The target was a pentapeptide repeat-containing protein from Tenacibaculum lutimaris.

Target sequence: YTFVANFEDFVIFKDCTFEQKAMFKYSDFEKNTDFSGSKFKGDSTFKYAKFNRGISFKNTLFEEPSTFKYANFKRYVSFENSVFNESAIFKYTDFKDGVSFRNVKFEEDLNIKYTKVSGEFDITGMEVAFDIDSKYTKINGKSFNKHLLKK

Starting nanobody, numbered sequentially along the chain: QVQLVESGGGSVQAGGSLRLSCVASGDTSRIKIMGWFRQAPGKEREGVAALLLFIDSTYYADSVKGRFTVSLDNAKNTVYLQMNSLKPEDTALYYCAAAKRVIVLEGGRLSYDYWGQGTQVTVSA

This is the structural model for those sequences.
């Protein structure tokens, strides 16, 4: 499914299966959005998407490559307990009010290059099978390495 | 399955140097972290130094910065800990550890899957 639209009301794709590509490129979500429990079986893109309110990707499975490049999250977003079977790209993504990757499994590379996070950045229990590209990542003004290596 | 074997421990006077080696064998592909830990009698095990290959970085505990250097010889699957200007408080059992996955624990600590048996370092005054 391909969605390039302005969503003026609540968007609920809870426990959905996207059998093919999920194309939300340039989409504007004005209200709370819920993708929790969903399965993305094809490539998925939220490139340039704008989320003006809270969004949940809790307990979500991304079976193919996924990208949030240039996405803007104005409110809190959770990926808690989600699995990314292929590459996950958050390059140039702006999290303006925190993000949770708590207990997320990245089974390939994680790209957070140029990612900006203001507020919470919860990576407790996060797993990455390969590499993290965290060059120029800013977490409340600090590098990813400083955030990762705190006591 | 990875096996880690440390060597190079021994006794040395304060101000001396030692080089520890850790040889990794088995399925050593995709190792993301190689670390050195130490434990003195009656104390908790503490991290000393690490190669964080998943972000191309190194870590040193404050107590050893400028004195210890961690390095890797990929051809030999061997990690070294060069320990200079040794002090009596460096006396401990030193362990090599490794991980194939990056797992972030509470407090920002990293999980290690494989551990060596340790090599004793004793520094006399």
């Amino acid at each position: 499914y391909t969605f390039v639209a302005n969503f003026e009301d609540f968007v609920i794709f809870k426990d959905c299966t996207f059998e093919q590509k999920a194309m939300f490129k340039y989409s504007d979500f004005e209200k709370n959005t819920d993708f929790s429990g969903s399965k993305f079986k094809g490539d998925s893109t939220f490139k340039y998407a704008k989320f003006n309110r809270g969004i949940s990707f809790k307990n979500t499975l991304f079976e193919e490559p996924s990208t949030f490049k240039y996405a803007n999250f104005k409110r809190y977003v959770s990926f808690e307990n989600s699995v990314f079977n292929e590459s996950a790209i958050f390059k140039y993504t702006d999290f303006k009010d925190g993000v949770s990757f708590r207990n997320v499994k990245f089974e390939e590379d994680l790209n957070i290059k140029y990612t900006k996070v203001s507020g919470e950045f919860d990576i407790t229990g996060m797993e990455v099978a390969f590499d993290i590209d965290s060059k120029y990542t800013k977490i409340n003004g600090k590098s990813f390495n400083k955030h990762l290596l705190k006591k | 399955q990875v096996q880690l074997v440390e060597s190079g421990g021994g006794s040395v006077q304060a101000g001396g140097s030692l080089r520890l080696s850790c040889v990794a064998s088995g399925d050593t592909s995709r190792i993301k972290i190689m670390g050195w830990f130490r434990q003195a009698p009656g104390k908790e095990r503490e991290g000393v130094a690490a190669l964080l290959l998943f972000i191309d970085s190194t870590y040193y505990a404050d107590s050893v910065k400028g004195r210890f250097t961690v390095s890797l010889d990929n051809a030999k699957n061997t990690v070294y800990l060069q320990m200079n200007s040794l002090k009596p408080e460096d006396t401990a059992l030193y362990y090599c550890a490794a991980a194939k996955r990056v797992i972030v624990l509470e407090g920002g600590r990293l999980s290690y899957d494989y551990w060596g048996q340790g090599t004793q370092v004793t520094v006399s005054a």

All structures and effects on binding were predicted by computer rather than measured.

The first variant, E106L in the nanobody's CDR3, was predicted to be damaging. E106 had rested against target T124, and with leucine there the binder could not be placed reliably. That contact alone did not explain why a hydrophobic side chain fared worse.

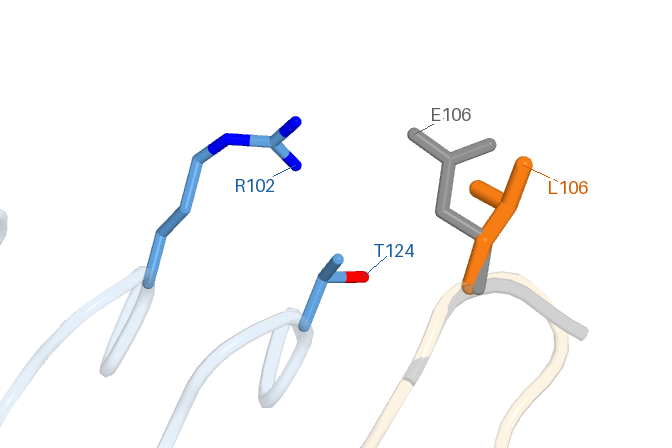
E106L near target R102 and T124, with the old side chain gray, the new one orange and target residues blue. Only one of the repeated predictions is pictured each time, with dashes for its possible hydrogen bonds; the text counts only contacts that most of the models share.

R30Y in CDR1 and V104T in CDR3 together reduced predicted binding. R30 had leaned on target F130, while V104 met target I123 and formed backbone hydrogen bonds with G125 and M126. No dependable complex emerged. Threonine resembles valine in shape but may have put an unwelcome hydroxyl beside I123, although either mutation could have been responsible.

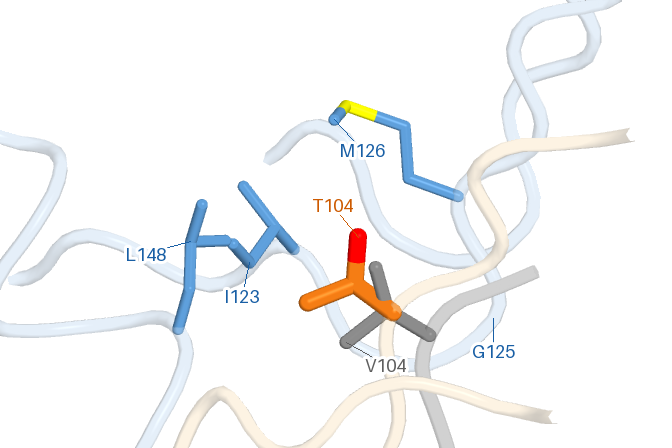
V104T among target I123, G125, M126 and L148.

With L52V in CDR2, predicted affinity decreased. L52 had made a hydrophobic contact with target L149, and the variant's binding mode was uncertain. Valine, one carbon shorter, probably could not reach as far.

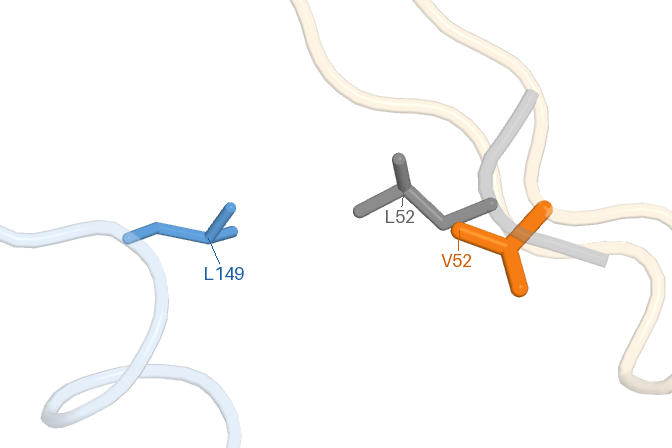
L52V beside target L149, overlaid on the earlier design's pose.

A variant combining K32W in CDR1, L53F in CDR2 and G107R in CDR3 was expected to reduce affinity. K32 had lain against target F130 and formed a salt bridge with D131, whereas L53 and G107 only grazed target D131 and K151, respectively. No convincing arrangement was found. Losing the charge pair was a plausible cause, though not an isolated one.

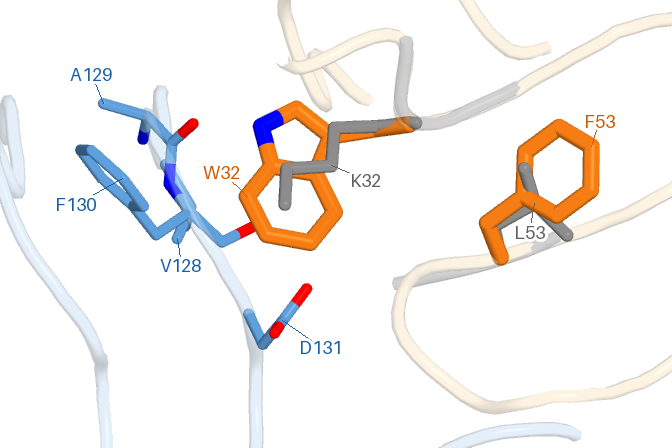
K32W and L53F with target V128, A129, F130 and D131, overlaid on the earlier design's pose.

S57G in CDR2 was predicted to be damaging. The serine had only brushed target N145, yet the variant had no well-defined placement. So slight a contact offered little explanation, although glycine may have loosened the loop.

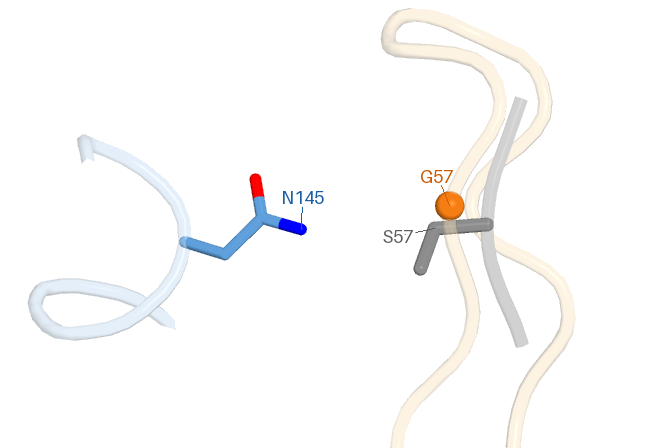
S57G beside target N145.

Predicted binding was reduced by F54Y in CDR2 with G107N. F54 had nestled against target I132 and L148, with a backbone hydrogen bond to I132, while G107 scarcely reached target K151. The modelled complex became unreliable. Tyrosine's hydroxyl may have suited those hydrophobic neighbours poorly, but its effect could not be separated from that of G107N.

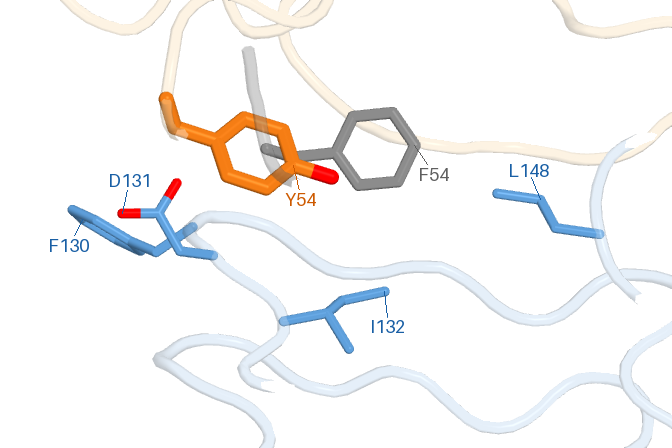
F54Y near target I132 and L148, overlaid on the earlier design's pose.

The CDR3 pair R101V and G107E decreased predicted affinity, leaving the starting design as the running best. R101 had formed salt bridges with target E107 and E127 and touched A129. Valine cannot pair with acids, and the added glutamate made the loop more negative still. Either change may explain why no clear binding mode remained.

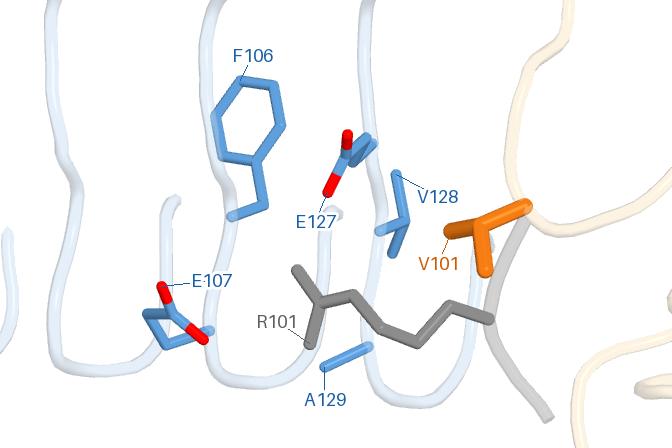
R101V with target E107, E127 and A129.

I103L with G107R, both in CDR3, improved predicted binding, and this variant became the running best. I103 had contacted target E127, whereas L103 lay against G125, and binder R101 gained close packing with target E127. R107 found no lasting partner. The differently branched leucine may have let the loop settle better, but neither mutation could be credited alone.

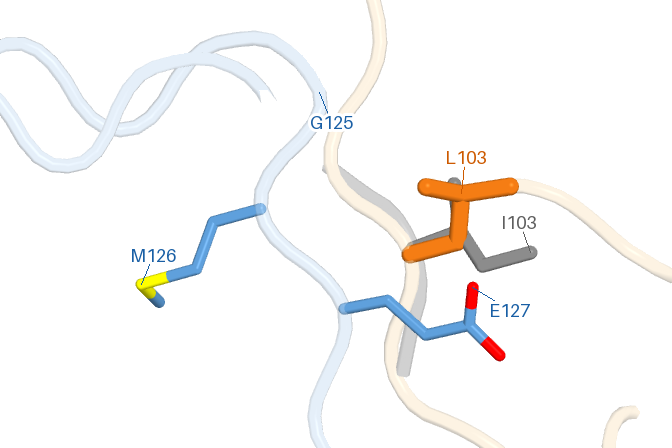
I103L beside target G125, M126 and E127.

F54I and Y59H in CDR2, together with R107M, were predicted to be severely damaging. In the running best, F54 touched target I132 and L148, Y59 touched target L149, and R107 had no stable contact. The variant could not be positioned with confidence, perhaps because both CDR2 side chains shrank over one hydrophobic patch.

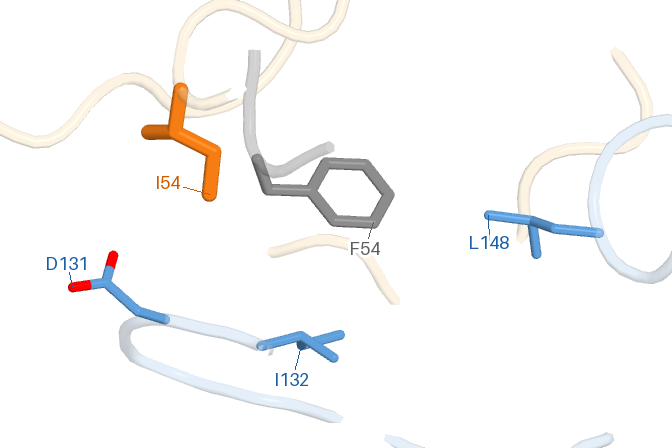
F54I with target D131, I132 and L148, overlaid on the earlier design's pose.

Predicted affinity decreased sharply with T58R in CDR2. T58 had made no consistent target contact, so the contacts did not explain why the variant lacked a credible bound structure. A long, charged side chain might have disturbed the binder's own conformation.

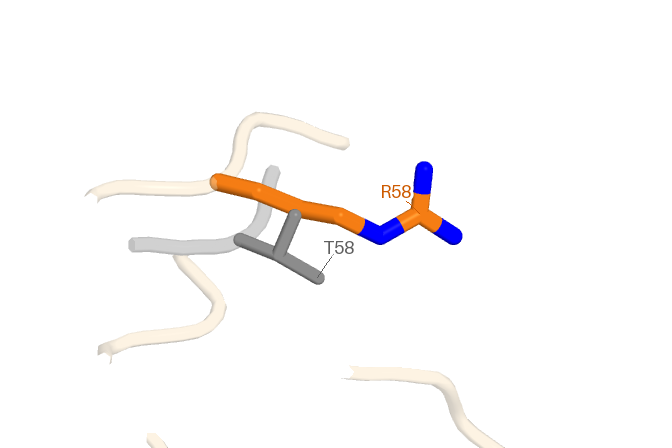
T58R, with no target residue close enough to be drawn.

G108L in CDR3 was expected to enhance affinity greatly and was carried forward. Glycine had merely skimmed target L148, but leucine engaged I123, H147, L148 and K150, spanning a target helix and nearby loop residues. Binder V102 also gained contact with target I132, and R107 a backbone hydrogen bond to target K150. Leucine apparently filled a largely nonpolar space that glycine had left empty.

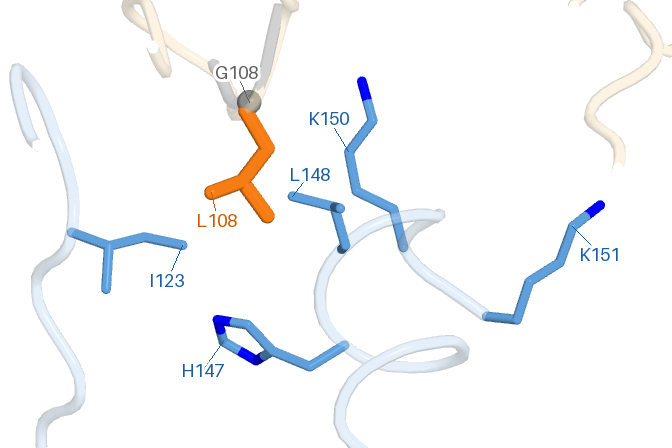
G108L among target I123, H147, L148 and K150.

Y59G combined with V102G in CDR3 greatly reduced predicted binding. Y59 had rested on target L149, while V102 touched target I132 and hydrogen-bonded to V128 through the backbone. No trustworthy complex resulted. Glycine can still make backbone bonds, so lost side-chain packing and added flexibility were the likelier causes.

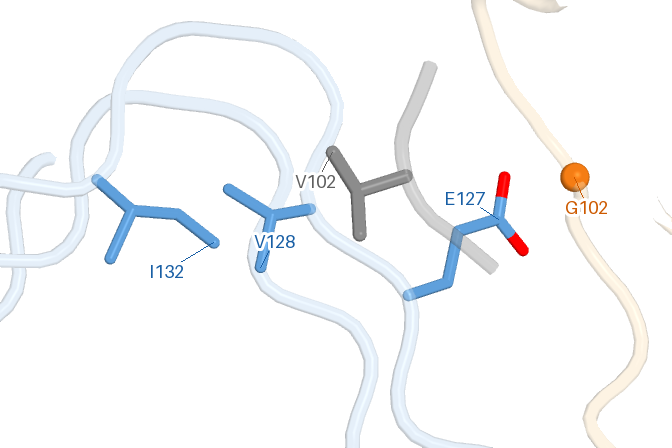
V102G near target E127, V128 and I132, overlaid on the earlier design's pose.

The reversion L103I, paired with L108N, was predicted to be highly damaging. I103 kept target E127 but lost G125. N108 hydrogen-bonded to the backbone of target H147 and still touched L148, but gave up I123 and K150. Binder I55, R101 and V102 also lost packing against target N145, E127 and I132, respectively. The new hydrogen bond seemed a poor exchange for hydrophobic coverage, though the reversion may have contributed.

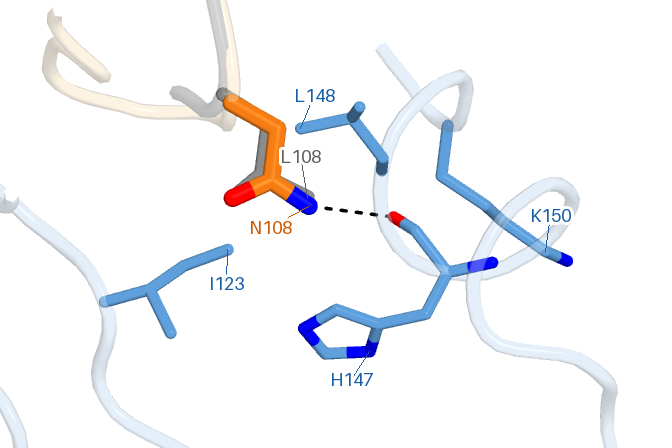
L108N among target I123, H147, L148 and K150.

Predicted affinity increased when S57G accompanied the CDR3 mutations E106P and L110F, and all three entered the running best. F110 reached target L148, where L110 had made no steady contact. P106 kept the contact with target T124, and G57, like serine, hardly met target N145 and L149. Since S57G alone had been unfavorable in the starting design, the aromatic contact or a proline-stiffened loop seemed a likelier source of the gain.

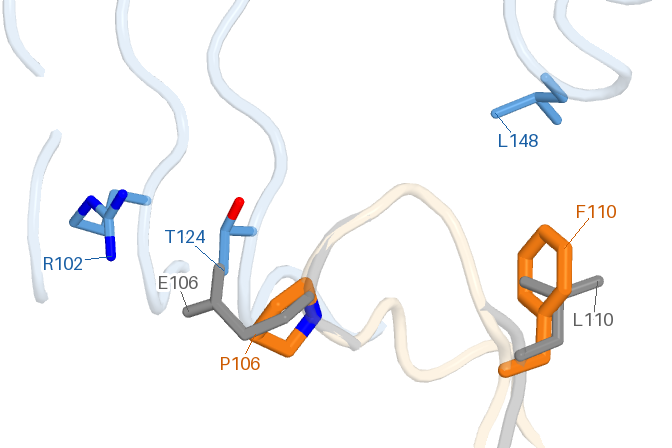
E106P and L110F with target R102, T124 and L148.

M34L in CDR1 with G57D was predicted to be advantageous, and both were kept. Neither residue at position 34 engaged the target consistently. D57, however, hydrogen-bonded to target N145 and pressed against L149, helix residues that glycine had only approached. These contacts offered the more direct explanation, although an internal effect of L34 remained possible.

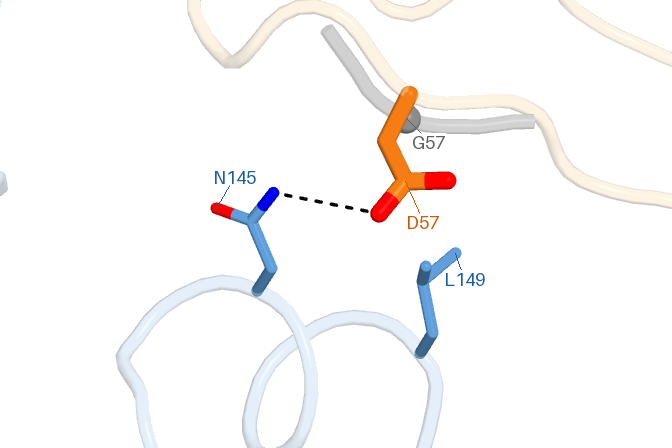
G57D beside target N145 and L149.

R30N with F110I was expected to reduce affinity substantially. R30 had lain along target F130 and F110 against target L148, and the variant had no secure placement. Both replacements were smaller and may have fallen short of their partners, but their shares of the loss were unresolved.

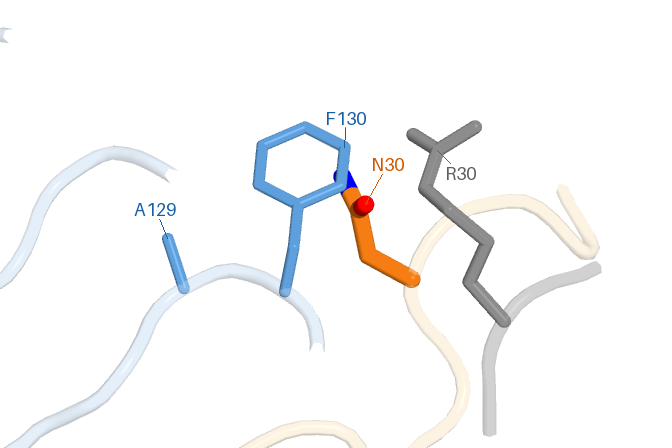
R30N near target A129 and F130.

Predicted binding was essentially unchanged by K100R and V102I in CDR3, so the running best was retained. Arginine, like lysine, only grazed target A129. I102 preserved the backbone bond to target V128 and the contact with I132 while adding packing against V128, and binder K32 gained a hydrogen bond to the backbone of target F130. The conservative pair appeared tolerated, its extra contacts bringing no evident benefit.

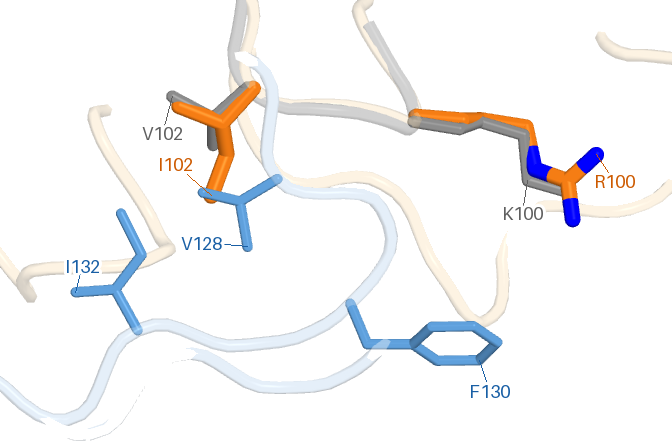
V102I and K100R with target V128, F130 and I132.

The best design overall carried M34L, S57D, I103L, E106P, G107R, G108L and L110F, and its predicted binding was greatly improved over the start, with a confidently modelled interface.

Final sequence: QVQLVESGGGSVQAGGSLRLSCVASGDTSRIKILGWFRQAPGKEREGVAALLLFIDDTYYADSVKGRFTVSLDNAKNTVYLQMNSLKPEDTALYYCAAAKRVLVLPRLRFSYDYWGQGTQVTVSA

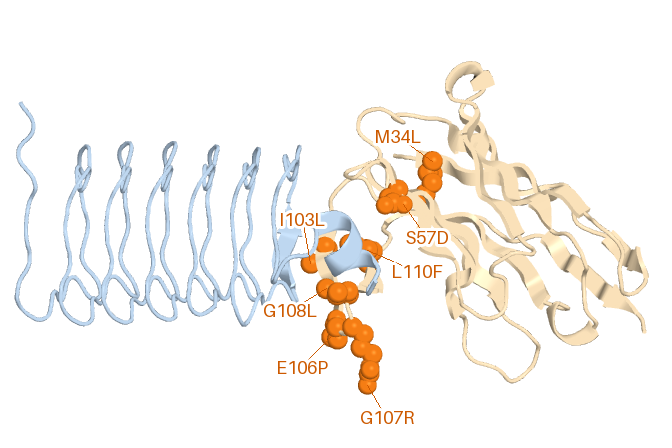
The final complex, with the target pale blue, the binder pale orange and side chains that differ from the start as orange spheres.

Against this target, the predictions favored hydrophobic coverage of target I123, I132, L148 and L149. The clearest case was leucine at binder position 108, a large gain from a single mutation. Leucine was preferred to valine at 52, and aromatic F54 and F110 shared target L148, although their support came from combined mutations. A short hydrogen-bond acceptor, D57, appeared to suit target N145.

Along target G125 to V128, the favored binder made backbone hydrogen bonds through nonpolar V102 and V104, with L103 between them and P106 against target T124. It kept positive side chains opposite the acids, R101 for target E107 and E127 and K32 for target D131, and the long R30 against target F130.

The predictions disfavored leucine at binder position 106 and arginine at 58, as well as variants that removed those salt bridges, shortened the packing side chains, or put polar groups at 54, 104 or 108.